The binder, an antibody Fv, covered a partly hydrophobic helical patch and its flanking polar loops on an AraC family transcriptional regulator from Bacteroidota. All structures and effects reported here came from computed predictions of the interface, not from measurement.

Target sequence: MYLHTLISREISSFKSIIEMNTYSNLKLEEIAFLCNMSLSTFKRRFISEYNEAPGKWLKNKRLQRAKKMLESGNLKPSDIYLEMGYNNLSNFSTAFKKKFGVSPKNVF

Starting design: VH: EVQLVESGGGVVQPGRSLRLSCAASGFTFSRYSMHWVRQAPGKGPEWVAVIGQNGANKHSADSVKGRFTISRDNSFNTLYLQMNSLGPEDTAVYYCARAEYRVLGGRLSIYFDFWGQGTLVTVSS VL: QSVLTQPPSVSGAPGQRVTISCTGSSSNIGGGRYVHWYQQLPGRAPKLLIFDNNKRPSGVPDRFSGSKSGTSASLAITGLQTEDEAYYYCQSSDDDKFTWVFGGGTKVTVL

A model of the two together, with the target as the first chain:
């Protein structure tokens, strides 16, 4: 019972930590650290549960959210790129255009 | 009350090794990431190394990488620092520090809420 | 050669206000990273004074306050008292993972 309870809480903590950090500025190594896992263990566990590499999964989630925020018309790329986990606007714009085919300034 | 007590410091010749220990009490040691922070005479603190709660995840500053190894024994509530190939630049008071980790506004906040009294390491010929 | 720049010293008479600056860069304070402050009395261990820019742990008097703007942070001490004579250090994290940076320290002298 004791070991099963710890494993269950750990599994719940894993998904909860990922949900809490999907749109954070944390690096994969930092998320793994919060999960009490080595990066390699974290990546294996993530792929097992999400069927996708965590770096790609997070990037896609963040870009999809950014697109929705810009489509609202209330926000500019300069208002959101840090919240999406990018360190500068140029990197955000390049990644956004690569995924959606348009620059973030021109979303419609 | 939280206590952190460092030991193992001393005077050593360049090229030698020392092992520091930090005895922890007054909290659940295994629930905290632990750090070593050093302070050379007349200087500000310098972060040295971190170890995660269960001993997975170890990271160290570039200045000590390959020479220093952090470890812990959660059954004895003890943190360790193995220091090899010591040079004069390693002369400092070495502190054991407990950290709080918080995610706020999409950023990781880490601060050291308790420090030991430190143990002095002097590297001289 | 501290990553965060602090003045080496500040001084004030009892009852006065002093401030201590902590200047970083876009890779730390300016990148939305939090600033923490420590007090180190002579011969004592460092003690957490302010965390998350402006929050006080239990037992720290409200005459200590912190703020952050742009690439800089500030610690203010109002109603300066003789027991406030100490070294004060700022600390933050860096955009590089698992990198913690400190200021070189500021000695507060009570005249």

Binder residues carry the prefix H: (heavy chain) or L: (light chain), and target residues carry none. Numbering is sequential along each chain and follows no antibody scheme.

In the starting design, the first incumbent, H:S33, H:V50, H:N57, H:Y101 and L:F98 surrounded the target's F33. CDR-H2 bonded to the loop at N36 and M37, CDR-H3 lay across N25 and L26, and L:K97 formed a salt bridge with E29.

## Mutant 1

H:Q53K + H:L108I replaced a glutamine hydrogen-bonded to N36 and a leucine resting against L26, E30 and L34. So edited, the binder was predicted to bind far less strongly than the incumbent. It could not be placed reliably on the target. Loss of the amide or branching nearer the backbone at H:108 may have been responsible.

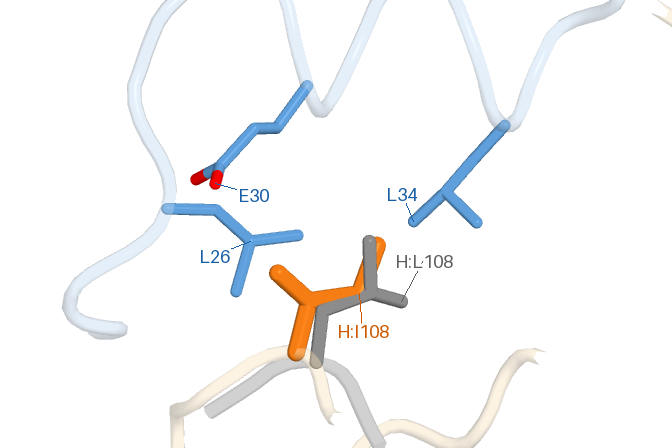
H:L108I is shown with the old side chain in gray, the new one in orange, and target residues L26, E30 and L34 in blue. Throughout, dashed lines are the polar contacts of just the one model drawn; the description keeps to bonds found in a majority of the models.

## Mutant 2

H:L108I + L:R33W combined the same leucine replacement with a change to a CDR-L1 arginine that grazed N25. The prediction amounted to a large setback. Again no dependable pose emerged. The shared isoleucine was a natural suspect, although it was never tested alone.

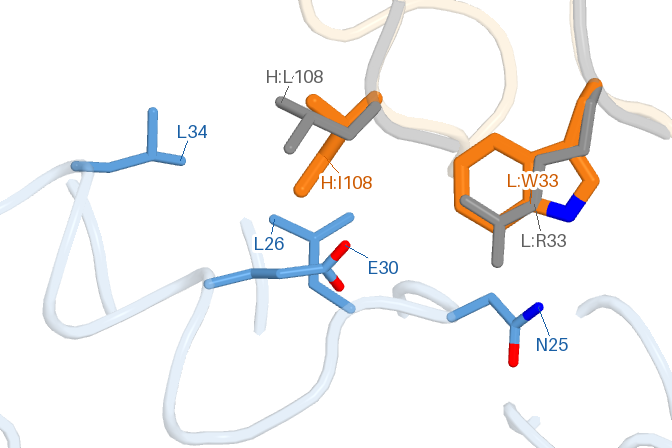
H:L108I + L:R33W is laid onto the earlier pose, beside N25, L26, E30 and L34.

## Mutant 3

L:G31A + L:D95G altered a CDR-L1 glycine with no stable target contact and a CDR-L3 aspartate whose backbone bonded to K27. The change seemed to help predicted binding, and this mutant became the incumbent.

L:A31 made no lasting contact, and L:G95 only brushed K27. Elsewhere, H:N57 met M37, H:R102 met I7, and H:Y101 formed a backbone hydrogen bond with S8, while L:K97 and L:F98 lost contact with E29. A more flexible, less acidic CDR-L3 may have let the heavy chain settle closer, but neither replacement could be credited separately.

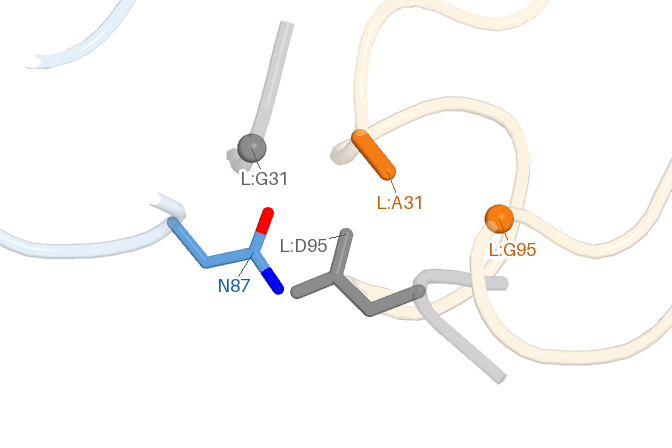
L:G31A + L:D95G is shown with target residue N87.

## Mutant 4

L:G95E + L:F98H changed the new glycine near K27 and the phenylalanine lying against E30 and F33. The calculation placed this pair far below the incumbent. Its binding geometry was unresolved. Histidine probably offered F33 a poorer hydrophobic partner, and glutamate returned negative charge to a loop near the acidic E29 and E30.

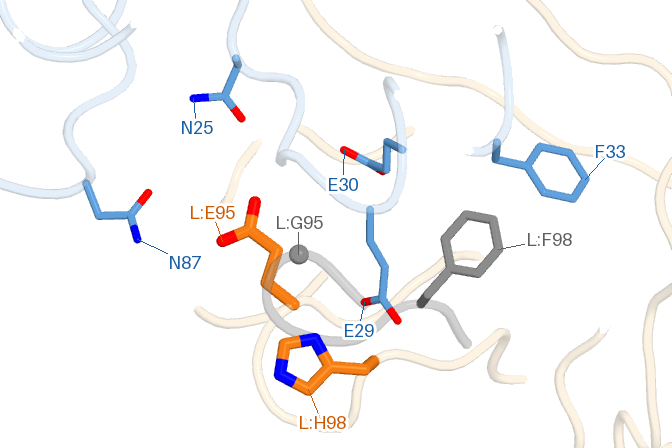
L:G95E + L:F98H is superimposed on the earlier pose, with N25, E29, E30, F33 and N87.

## Mutant 5

H:E100D + H:L108Y shortened a glutamate that bonded to S8 and paired with R9, and enlarged the leucine touching L26 and E30. With these replacements, the binder was expected to bind less strongly.

The pose shifted, leaving H:D100 without a stable contact and H:Y108 against L26 and L34. CDR-L1 gained hydrogen bonds to N25, but H:Q53 and H:Y101 lost theirs to S8, as did H:N54 to N36. Aspartate was plausibly too short to reach R9, and the bulky tyrosine may have displaced the heavy chain.

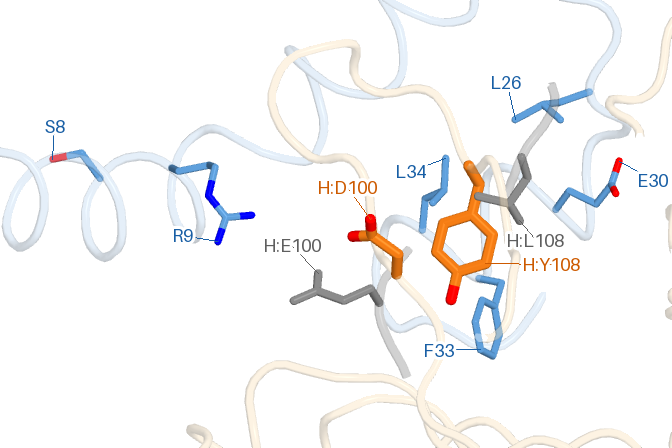
H:E100D + H:L108Y is shown with S8, R9, L26, E30, F33 and L34.

## Mutant 6

H:Y32K + H:G106V replaced a CDR-H1 tyrosine lying against R9 and a CDR-H3 glycine joined to N25 by a backbone-to-backbone hydrogen bond. The computed result was a severe setback. No trustworthy complex was obtained. Lysine could have repelled R9, and valine could have disfavored a loop conformation open to glycine.

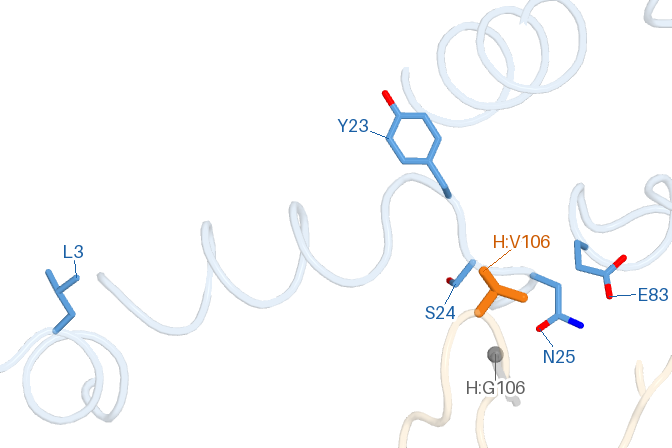
H:G106V is shown among L3, Y23, S24, N25 and E83.

## Mutant 7

H:N57S + H:Y101H changed two neighbors of F33. The asparagine had also touched M37 and bonded to its backbone, and the tyrosine had engaged S8. The change appeared to strengthen modelled binding and was carried forward in the new incumbent.

H:S57 stayed against F33, while H:H101 lay against L34. H:A56 reached M37 and H:I110 reached F33, although L:R33 came near the like-charged K27. Contacts with S8 and R9 were lost. Smaller side chains may have allowed a closer fit around F33, but their separate contributions were unknown.

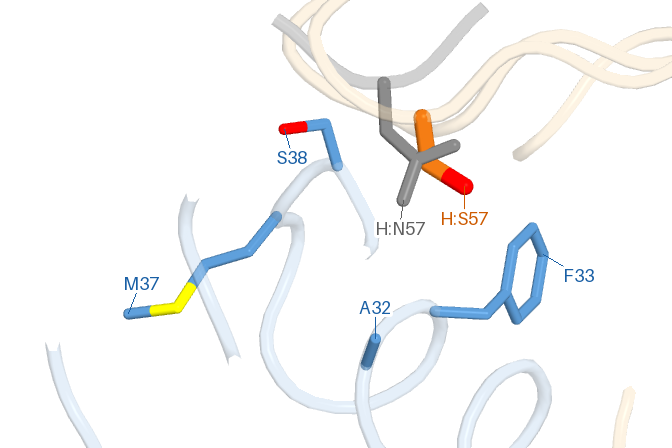
H:N57S is shown with A32, F33, M37 and S38.

## Mutant 8

L:D96L + L:F98K replaced an aspartate hydrogen-bonded to N87 and the ring that now spanned E29, E30 and F33. The prediction ranked this mutant far beneath the incumbent. No pose could be assigned with confidence. Although lysine might have complemented the glutamates, removing both an aromatic surface and a hydrogen-bond acceptor probably cost more.

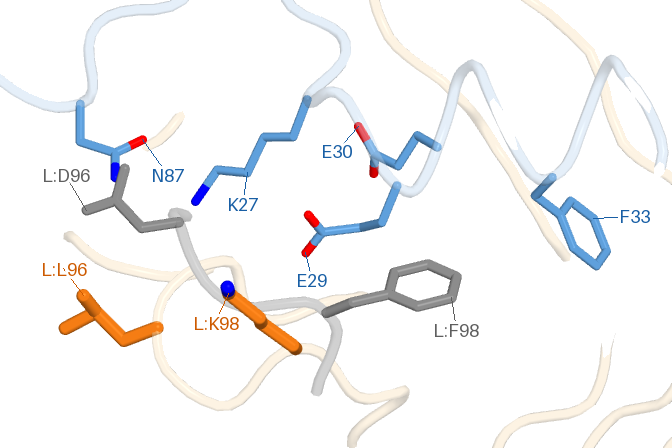
L:D96L + L:F98K is shown with K27, E29, E30, F33 and N87.

## Mutant 9

H:R107S + L:G95N changed an arginine that lay along N25 and formed a salt bridge with E83, and the glycine whose backbone now bonded to N87. Edited in this way, the binder was predicted to hold the target less tightly.

H:S107 merely skimmed N25 and L26, while L:N95 bonded to N87. Heavy-chain contacts with S8 and R9 returned, but L:R33 lost its bond to N25. The missing salt bridge and looser grip on N25 were likely causes.

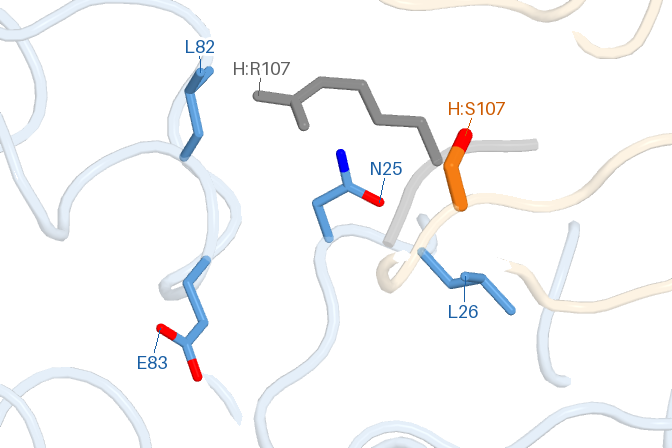
H:R107S is shown with N25, L26, L82 and E83.

## Mutant 10

H:Q53P + H:G106Y replaced the glutamine bonded to N36 and the glycine bonded to the N25 backbone. In summary, the pair was a large predicted setback.

H:P53 still touched N36 but made no hydrogen bond. H:Y106 kept the backbone bond and added contacts with N25, L82 and E83. The heavy chain also gained contacts with I7, S8 and R9, while L:R33 lost its bond to N25. These contacts did not readily explain so large a decline, though strain in either loop was possible.

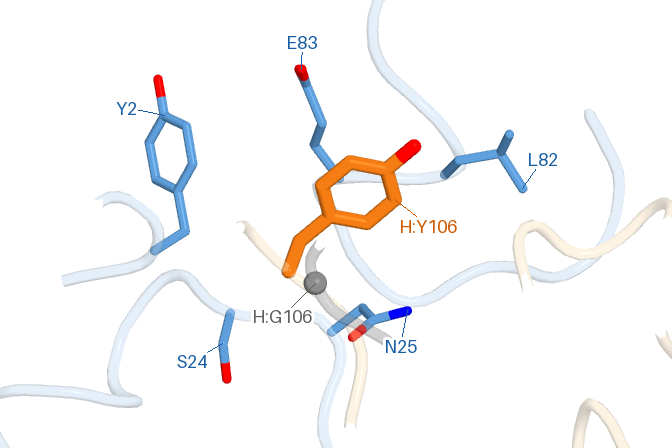
H:G106Y is shown with Y2, S24, N25, L82 and E83.

## Mutant 11

H:R107Q + L:G95D revisited the arginine paired with E83 and the glycine bonded to N87. The change seemed to hurt predicted binding greatly. H:Q107 remained against N25 without the salt bridge, and L:D95 touched K27 instead of N87. The contact of H:A56 with M37 and the bond from L:R33 to N25 disappeared. A more negative binder probably suited this acidic surface poorly.

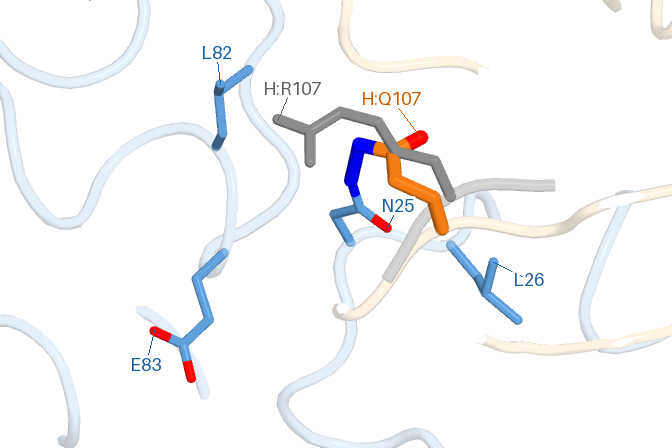
H:R107Q is shown with N25, L26, L82 and E83.

## Mutant 12

H:R107L + L:F98V put aliphatic side chains in place of the same arginine and the ring covering E29, E30 and F33. Computation put the pair far behind the incumbent.

In a shifted pose, H:L107 made only glancing contact with N25 and L26. L:V98 kept the ring's partners, but H:S33 left F33 and H:A56 left M37. Leucine could not pair with E83, and valine presumably filled the space beside F33 less well.

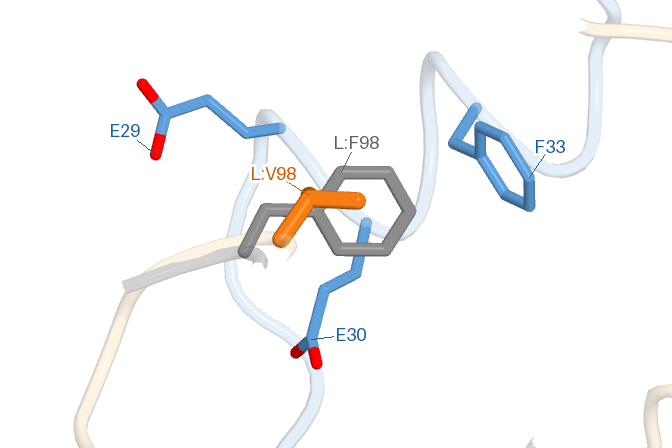
L:F98V is shown with E29, E30 and F33, the old binder laid onto the new pose.

## Mutant 13

H:N54S + H:V103L changed an asparagine bonded to the N36 backbone and a valine lightly touching N21, L26 and L34. The edited binder was expected to bind more weakly. H:S54 preserved the bond and H:L103 sat more fully against L26 and L34, but H:I110 lost contact with F33. The added packing may therefore have come at the expense of the central fit.

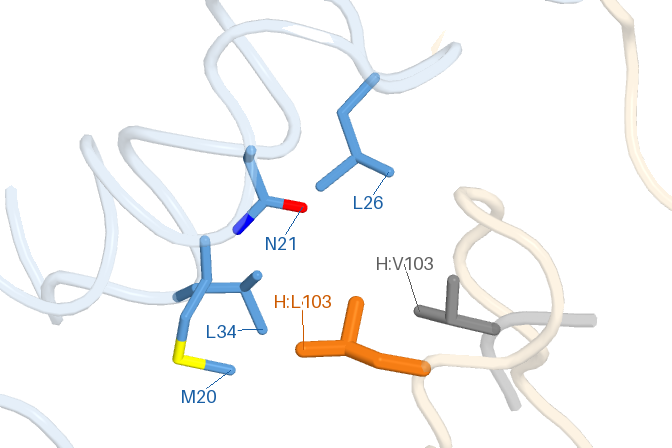
H:V103L is shown with M20, N21, L26 and L34.

## Mutant 14

H:G106L + L:F98Y enlarged the glycine bonded to N25 and added a hydroxyl to the ring against E29, E30 and F33. The modelled outcome was a major setback. The binder's placement was too uncertain to assign contacts. Leucine may have strained CDR-H3, or the hydroxyl may have fitted poorly against the helix.

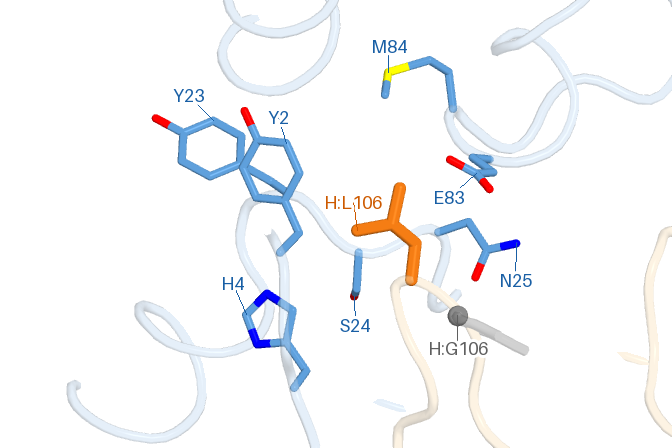
H:G106L is shown among target residues including Y23, S24, N25 and E83.

## Mutant 15

L:R33K + L:G95E replaced an arginine near K27 that bonded to N25 and paired with E30, along with the glycine bonded to N87. The prediction placed this mutant far below the incumbent.

The pose shifted, and neither new residue held a stable contact. Hydrogen bonds from H:Q53 to N36 and from L:D96 to N87 were also lost. Lysine probably could not reproduce the branched bonding of arginine, and an acid at L:95 may again have been unfavorable.

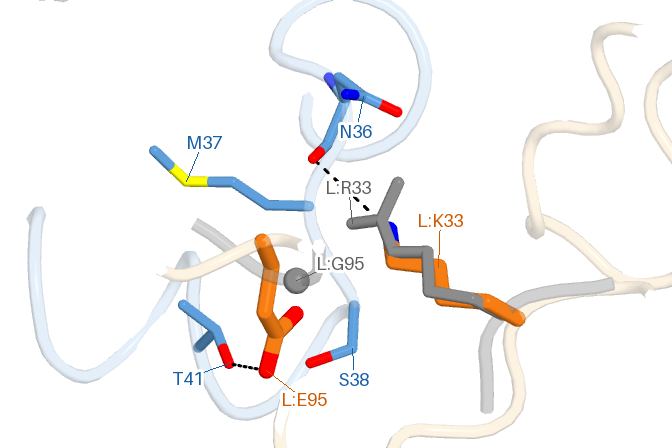
L:R33K + L:G95E is shown with N36, M37, S38 and T41, the old binder laid onto the new pose.

## Final design and target preferences

The best design was mutant 7, which carried H:N57S + H:Y101H + L:G31A + L:D95G. Its predicted binding was far better than that of the starting design, and its interface was modelled with moderate confidence.

Final design: VH: EVQLVESGGGVVQPGRSLRLSCAASGFTFSRYSMHWVRQAPGKGPEWVAVIGQNGASKHSADSVKGRFTISRDNSFNTLYLQMNSLGPEDTAVYYCARAEHRVLGGRLSIYFDFWGQGTLVTVSS VL: QSVLTQPPSVSGAPGQRVTISCTGSSSNIGAGRYVHWYQQLPGRAPKLLIFDNNKRPSGVPDRFSGSKSGTSASLAITGLQTEDEAYYYCQSSDGDKFTWVFGGGTKVTVL

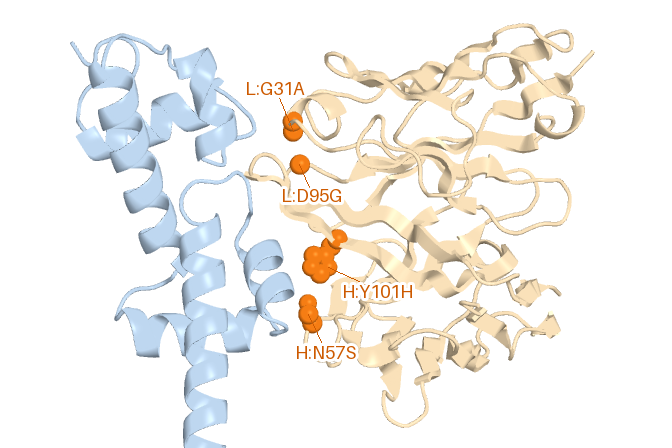
The final complex is shown with the target in pale blue, the binder in pale orange, and side chains that differ from the start as orange spheres.

Because replacements came in pairs, preferences at single positions remained inferences. The predictions favored a close enclosure of F33 by H:S33, H:V50, H:I110, a small serine at H:57 and an unmodified phenyl ring at L:98, with histidine at H:101 against L34 and leucine at H:108 against E30.

Around this core, they favored polar anchors: amides at H:53 and H:54 for N36, glycine at H:106 beside N25, arginines at H:107 and L:33 for E83 and E30 respectively, and glycine at L:95 with aspartate at L:96 for N87. They argued against an acid at L:95, a bulky residue at H:106, and replacing L:F98, H:L108 or either arginine. Extra contacts at the edge, around S8 and R9, were no reliable sign of stronger predicted binding.